The target is a DUF2513 domain-containing protein from Croceicoccus marinus: MTRDMDTVRSLLLAIAGRSSDQAKEPFNDERFSGDELDFYMPLLSERGLIKTEMFNPLGANNIWLSVRLTWDGHDFLDTIRDDEIWRQTKEGVQKAGGFSLDLLKALAKGLVKKKIETHTGVELDL

The starting design is a helical minibinder of 63 residues: DESKRKTEARIFGNPEALKELIRAFMNNRGKRFSDEEIQRIYDEVRERGIRELESLFAFLRSV

A model of the two together, with the target as the first chain:
């Protein structure tokens, strides 16, 4: 399975859209297959965007017992909620020769900073 | 969904797997149960005829 930037964004949005009560429940969302969750959840957790607990029933897909965004996960998602920022971020990452979550995060942050400075005339020291 | 059916078959067809899932679910919710308490919960799951994950989790929330 190849990493897909739009799937990452959609999954983060789905996780963020759960209420605090729903976040305590096993993750269930028909937009994502078990194979997709088994691929993306560990990657997002490894990069500090989510925290999760899971159960592995050998020979079948994992059960994601809880899933929530970290502080960094919320910050990242907030930078890419804007469709234009997201489009530009994807273009930049693609031109750099492939998927890198670290590059995606850095580029999205830089584009948001630039947009704010352009609209307000205030230089941000971030 | 064939993937969901496979998962449910692996869990509900294997007493050890089901007990481990019950323990993991309760631990995730901050509840620590002895092996004897997990066995009692497992027996109740079987007595109620629970065979689907959503039904299992709904029951476990009430425990």
């Amino acid at each position: 399975m190849t990493r897909d930037m739009d799937t990452v964004r959609s999954l983060l949005l789905a996780i963020a859209g759960r209420s605090s009560d729903q976040a305590k429940e096993p993750f269930n969302d028909e937009r994502f297959s078990g194979d997709e969750l088994d691929f993306y959840m560990p990657l997002l957790s490894e990069r500090g965007l989510i925290k999760t607990e899971m159960f592995n029933p050998l020979g079948a897909n994992n059960i994601w017992l809880s899933v929530r965004l970290t502080w960094d996960g919320h910050d990242f998602l907030d930078t890419i909620r804007d469709d234009e920022i997201w489009r530009q971020t994807k273009e930049g990452v693609q031109k750099a020769g492939g998927f890198s979550l670290d590059l995606l995060k850095a580029l999205a942050k830089g584009l948001v900073k630039k947009k704010i400075e352009t609209h307000t005339g205030v230089e941000l020291d971030l | 969904d064939e993937s969901k059916r496979k998962t449910e078959a692996r869990i509900f067809g294997n007493p050890e797997a089901l007990k481990e899932l019950i323990r993991a679910f309760m631990n995730n919710r901050g509840k620590r149960f002895s092996d004897e308490e997990i066995q009692r919960i497992y027996d109740e799951v079987r007595e109620r005829g629970i065979r689907e994950l959503e039904s299992l989790f709904a029951f476990l929330r009430s425990v």

The target's site offers nonpolar side chains on strands (Phe55, Ile63, Leu65) and loops (Pro26, Pro57), along with charged residues such as Lys24, Glu25, Asp35 and Glu53. The binder meets it with helices 1, 2 and 4. All structures here are modeled, so every effect on binding is a prediction, not a measurement.

## Positions 3 and 59

What does mutating the binder's serine 3 to glutamate and phenylalanine 59 to leucine do to binding? Predicted binding is reduced, and the starting design stays.

Ser3, on helix 1, hydrogen bonds to target Asn61, while Phe59, on helix 4, has no lasting contact with the target. The variant cannot be placed reliably, so its contacts do not reveal which mutation is responsible.

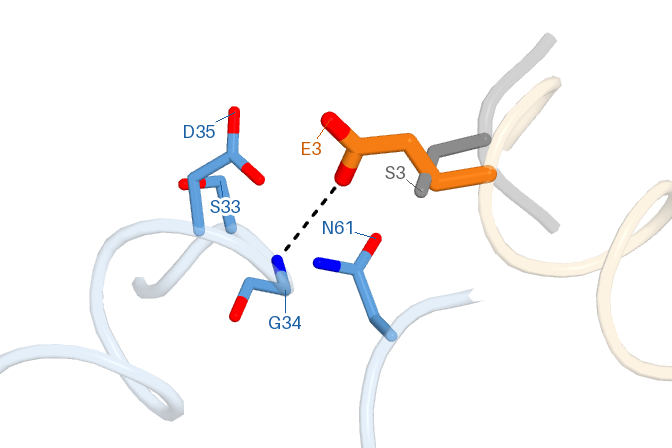
Serine 3 to glutamate, with the old side chain in gray, the new one in orange, and target Ser33, Gly34, Asp35 and Asn61 in blue. In every panel, a dashed line is a polar contact in that particular model; a bond that most other predictions lack is treated as absent in the text.

## Positions 4 and 17

Is the binder worse than the starting design after lysine 4 to arginine and alanine 17 to valine? No, it is predicted to bind far better, and both mutations carry forward.

Lys4 has no steady partner, whereas Arg4 hydrogen bonds to target Asn28. On helix 2, Ala17 only grazes target Phe55, but the larger Val17 rests against both Phe55 and Pro57. Binder Arg10 also gains packing on Pro57 and a hydrogen bond to its backbone. Fuller coverage of this nonpolar patch plausibly helps, though neither mutation is tested alone.

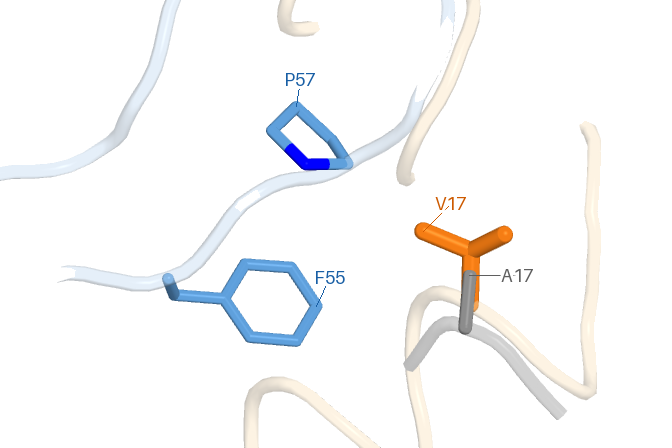
Alanine 17 to valine, beside target Phe55 and Pro57.

## Position 3

How does binding fare with serine 3 to glutamine? Modeled binding is impaired relative to the best design so far, which keeps serine.

The longer side chain trades the hydrogen bond to target Asn61 for bonds to Asp35 and the backbone of Gly34. Elsewhere, binder Leu53 loses its packing against target Ile63. The new bonds apparently do not repay these losses.

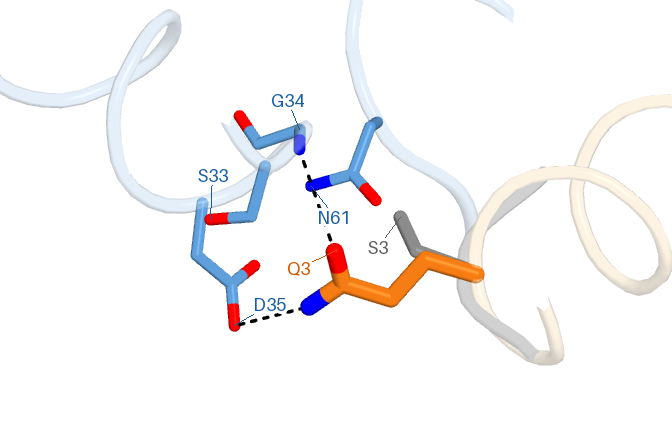
Serine 3 to glutamine, with target Gly34, Asp35 and Asn61.

## Positions 7 and 61

Should threonine 7 to phenylalanine and arginine 61 to histidine go into affinity maturation? No; together they are predicted to undermine binding severely.

Thr7 lightly brushes target Ala60, Asn61 and Ile63, while Arg61 lies against target Glu25 and forms a salt bridge with it. The variant has no dependable modeled position. Phenylalanine may be too bulky, or the shorter, mostly neutral histidine may give up the salt bridge.

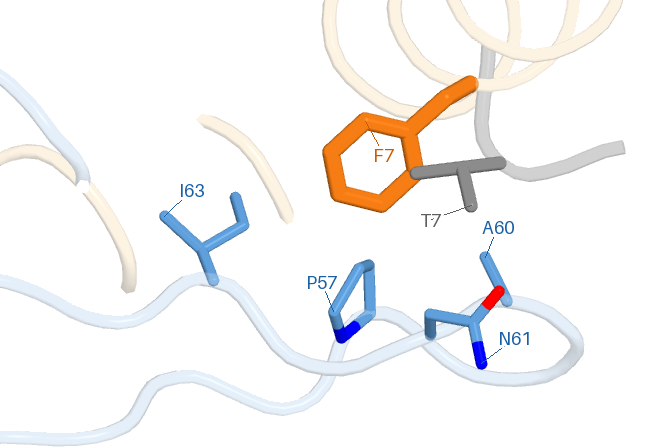
Threonine 7 to phenylalanine, near target Pro57, Ala60, Asn61 and Ile63.

## Positions 3 and 57

Does a variant with serine 3 to glutamine and phenylalanine 57 to tryptophan at least match the best design so far? Yes, it surpasses it in predicted binding, and both mutations are kept.

On helix 4, Phe57 contacts target Pro26, and the broader tryptophan ring reaches Ile63 as well. Gln3 leaves target Asn61 to pack against Asp35 and hydrogen bond with it and the Gly34–Asp35 backbone. Binder Arg4 loses its bond to target Asn28. Since Gln3 alone does worse in the same background, the gain points to Trp57, by itself or in concert with Gln3.

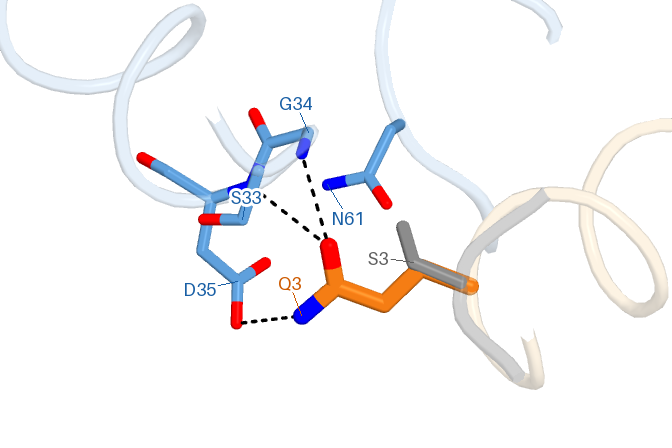
Serine 3 to glutamine, alongside target Ser33, Gly34, Asp35 and Asn61.

## Position 29

What is the consequence of arginine 29 to lysine? Computed binding is greatly reduced, so arginine stays.

Arg29, on helix 2, forms a salt bridge with target Glu25. Lysine keeps the positive charge, yet the model cannot settle on a placement for this variant. The contacts do not explain so large an effect.

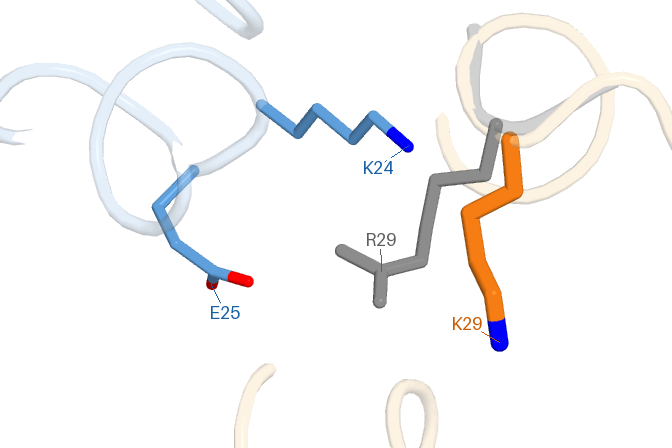
Arginine 29 to lysine, laid onto the earlier design's pose, with target Lys24 and Glu25.

## Position 28

Does mutating the binder's asparagine 28 to valine make it worse than the best design so far? No, it is expected to bind better, and valine carries forward.

Binder Asn28 touches target Glu53 and hydrogen bonds to Ser66. Valine gives up that bond but nestles against target Lys24, Glu53 and Leu65, and neighboring Arg29 gains a hydrogen bond to the Lys24 backbone. A nonpolar group seems to suit the leucine and the carbon stems of the charged side chains.

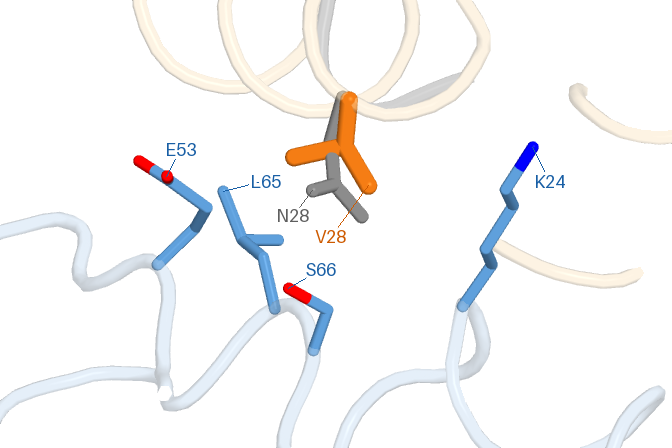
Asparagine 28 to valine, among target Lys24, Glu53, Leu65 and Ser66.

## Positions 10 and 21

How does binding respond to arginine 10 to tyrosine and leucine 21 to valine? It is heavily impaired in the prediction, and neither mutation is kept.

Arg10 lies against target Pro57 and Ala60 and hydrogen bonds to the backbone of Pro57 and Leu58. Leu21 covers target Phe55 and Ile63. No trustworthy pose emerges for the variant. Tyrosine may fail to reproduce the backbone bonds, and valine may be too short to replace leucine.

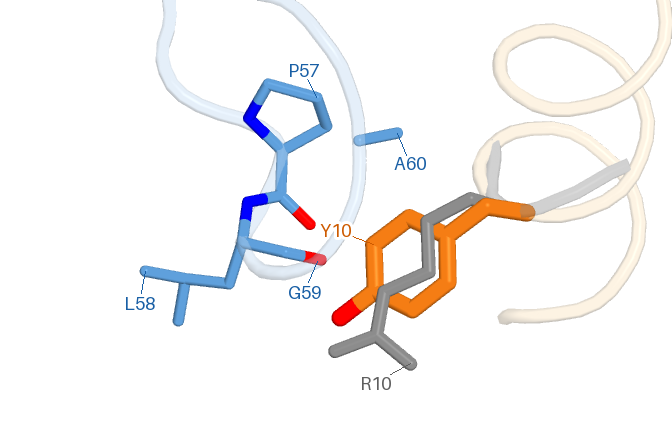
Arginine 10 to tyrosine, overlaid on the earlier design's pose, with target Pro57, Leu58, Gly59 and Ala60.

## Positions 29 and 57

Are arginine 29 to tyrosine and tryptophan 57 to arginine worth taking forward? No; the pair seems to weaken modeled binding sharply.

Arg29 engages target Glu25 and the Lys24 backbone, while Trp57 now spans target Pro26, Ile63 and Leu65. The variant's placement is uncertain. Removing a charge beside Glu25 and adding one over a nonpolar patch could each be costly.

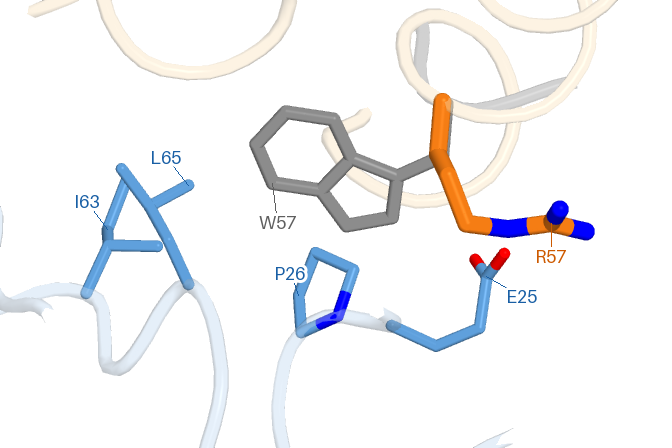
Tryptophan 57 to arginine, laid onto the earlier design's pose, with target Glu25, Pro26, Ile63 and Leu65.

## Positions 3 and 20

With glutamine 3 to asparagine and glutamate 20 to tryptophan, is the binder at least as good as the best design so far? No, its predicted binding falls far short, and both mutations are dropped.

Gln3 hydrogen bonds to target Gly34 and Asp35, and Glu20 leans on target Phe55. Asparagine may lack the reach, or tryptophan may crowd Phe55, but without a reliable model of this complex the cause remains open.

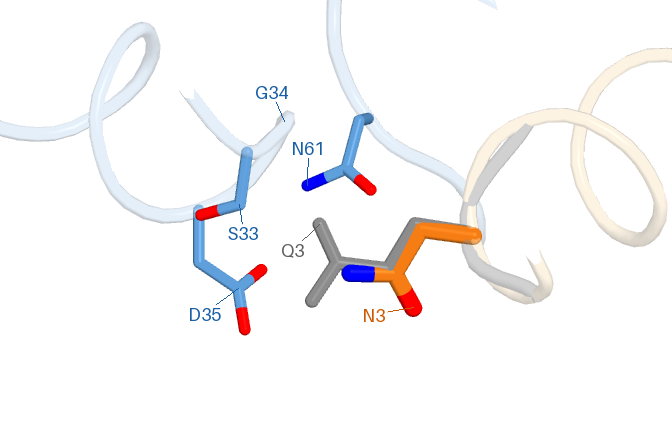
Glutamine 3 to asparagine, superimposed on the earlier design's pose, with target Gly34, Asp35 and Asn61.

## Position 29 beside Val28

What does arginine 29 to lysine do now that the binder carries Val28? Predicted binding is essentially unaltered, and the best design so far retains arginine.

Lys29 preserves the salt bridge with target Glu25 but lacks the bond to the Lys24 backbone. The same mutation is very damaging when the binder has Asn28, so the packing of Val28 may steady this region enough to accept either positive residue.

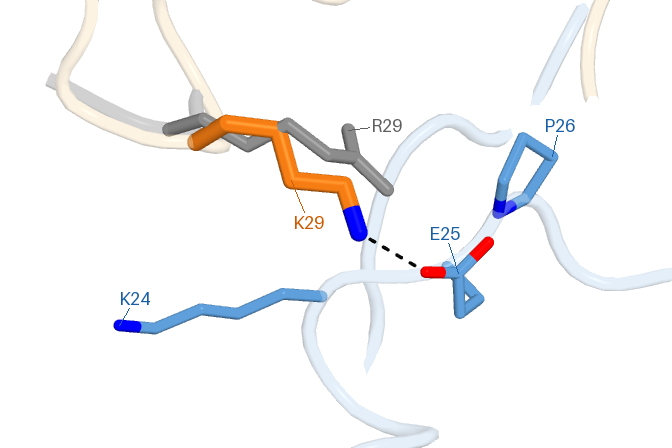
Arginine 29 to lysine, near target Lys24, Glu25 and Pro26.

## Position 10

Is the binder worse after arginine 10 to glutamate? Yes, it is computed to bind worse than the best design so far, and Arg10 remains.

Glu10 still touches target Ala60 but loses the packing on Pro57 and the bonds to the Pro57 and Leu58 backbone. Arginine can donate hydrogen bonds to backbone carbonyls and charged glutamate cannot, which probably contributes to the drop.

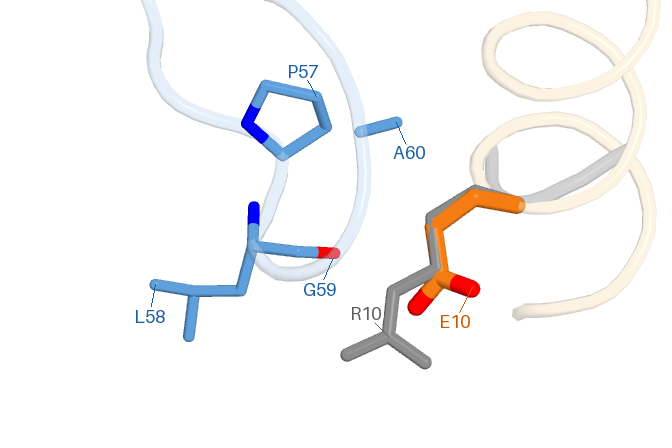
Arginine 10 to glutamate, beside target Pro57, Leu58, Gly59 and Ala60.

## Position 3 again

How would you describe the outcome of glutamine 3 to glutamate? Modeled binding is about unchanged, and glutamine stays.

Glu3 keeps the hydrogen bonds to the backbone of target Gly34 and Asp35. It loses glutamine's other contacts with Asp35 and puts a negative charge near that acidic side chain. This tolerance suggests that the Asp35 side chain matters little here.

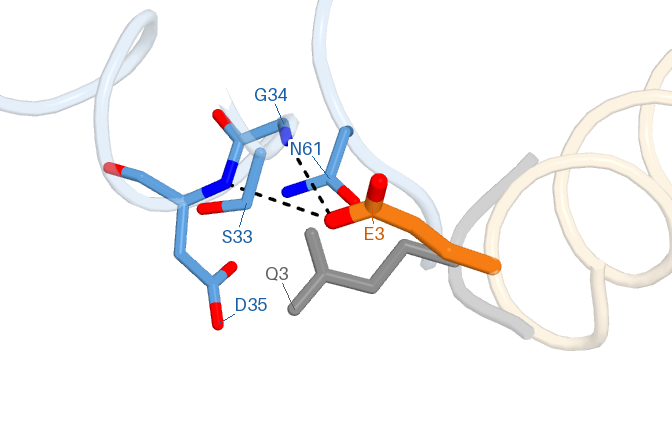
Glutamine 3 to glutamate, with target Gly34, Asp35 and Asn61.

## Position 20

Does glutamate 20 to lysine belong in an affinity-maturation round? No; the prediction suggests that it undermines binding.

Glu20 sits against target Phe55. With Lys20 the binder adopts a different pose, in which the lysine packs and forms a salt bridge with target Glu25 and makes a backbone hydrogen bond to target Asn28. The new arrangement appears less favorable overall, despite that salt bridge.

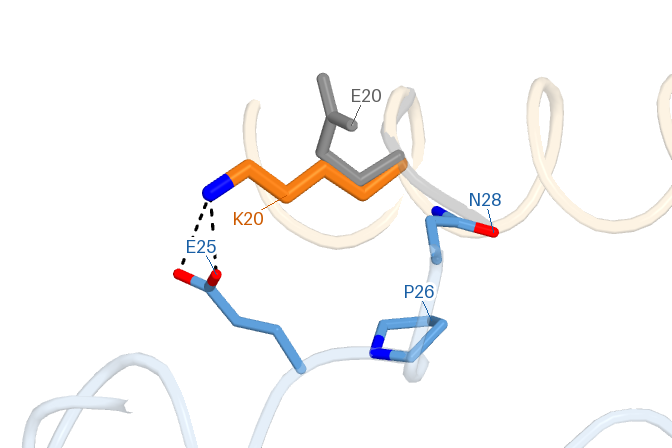
Glutamate 20 to lysine, with the old binder laid onto the new pose near target Glu25, Pro26 and Asn28.

## Positions 3 and 25

If the best design so far sets the bar, do glutamine 3 to lysine and phenylalanine 25 to methionine clear it? No, computed binding falls far below it, and the variant is set aside.

Lys3 forms a salt bridge with target Asp35 in place of glutamine's hydrogen bonds and packing. Met25, like Phe25, contacts target Pro26 and Leu65. However, binder Arg29 loses its bond to the target's Lys24 backbone, and binder Arg61 stops packing against Glu25. Either the lost backbone bonds or the loss of a rigid ring could be responsible.

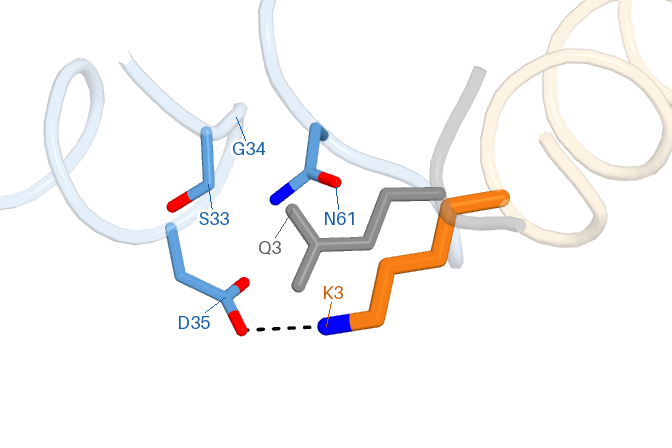
Glutamine 3 to lysine, near target Gly34, Asp35 and Asn61.

## Positions 17 and 57

What follows from valine 17 to methionine and tryptophan 57 to valine? Predicted binding is much reduced, and neither mutation is adopted.

Met17 retains valine's contacts with target Phe55 and Pro57. Val57 reaches only target Pro26, giving up Ile63 and Leu65. Binder Phe25 also loses Leu65, and Arg29 loses its bond to the target's Lys24 backbone. The smaller residue at 57 is the likelier cause, though it is not tested separately.

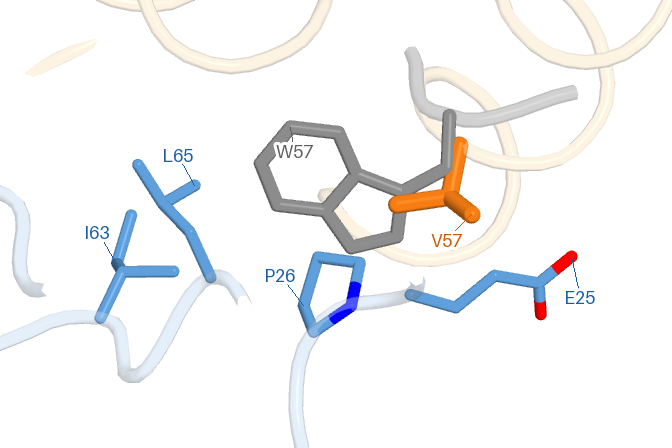
Tryptophan 57 to valine, with target Glu25, Pro26, Ile63 and Leu65.

## What this target wants

The best design overall is predicted to bind far better than the start. It combines lysine 4 to arginine, alanine 17 to valine, serine 3 to glutamine, phenylalanine 57 to tryptophan and asparagine 28 to valine.

Its sequence is: DEQRRKTEARIFGNPEVLKELIRAFMNVRGKRFSDEEIQRIYDEVRERGIRELESLWAFLRSV

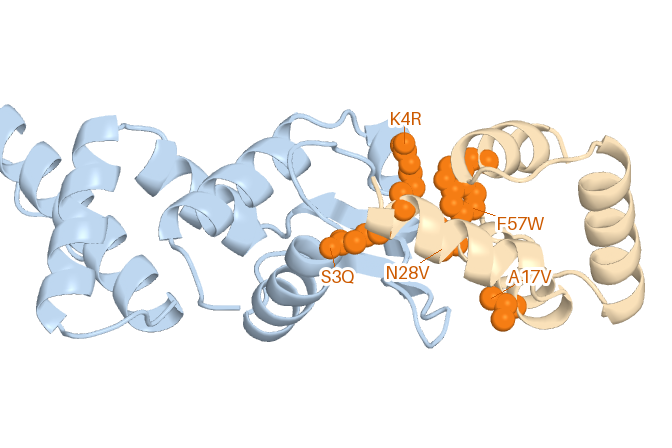
The final complex, with the target in pale blue, the binder in pale orange and the side chains that differ from the start as orange spheres.

The predictions favor broad nonpolar coverage: a large aromatic residue at binder position 57 over target Pro26, Ile63 and Leu65, valine at 17 against Phe55 and Pro57, and valine at 28 against Lys24, Glu53 and Leu65. Binder Thr7, Ile11, Glu20, Leu21, Phe25 and Leu53 complete the packing in this confidently modeled interface.

Around that core, they favor arginine at binder position 10 for the target's Pro57–Leu58 backbone, and positive side chains at 29 and 61 for Glu25. Lysine serves at 29 only in the variant with Val28. Binder Glu54 hydrogen bonds to target Asn28. Glutamine or glutamate at 3 reaches the target's Gly34–Asp35 backbone, although neither is shown to beat serine, and Arg4 ends with no steady contact.

The predictions disfavor glutamate at 10 and lysine at 20. On the weaker evidence of paired mutations, they also argue against a small or charged residue at 57, bulky rings at 7, 10 or 20, and replacing Leu21, Phe25 or Arg61.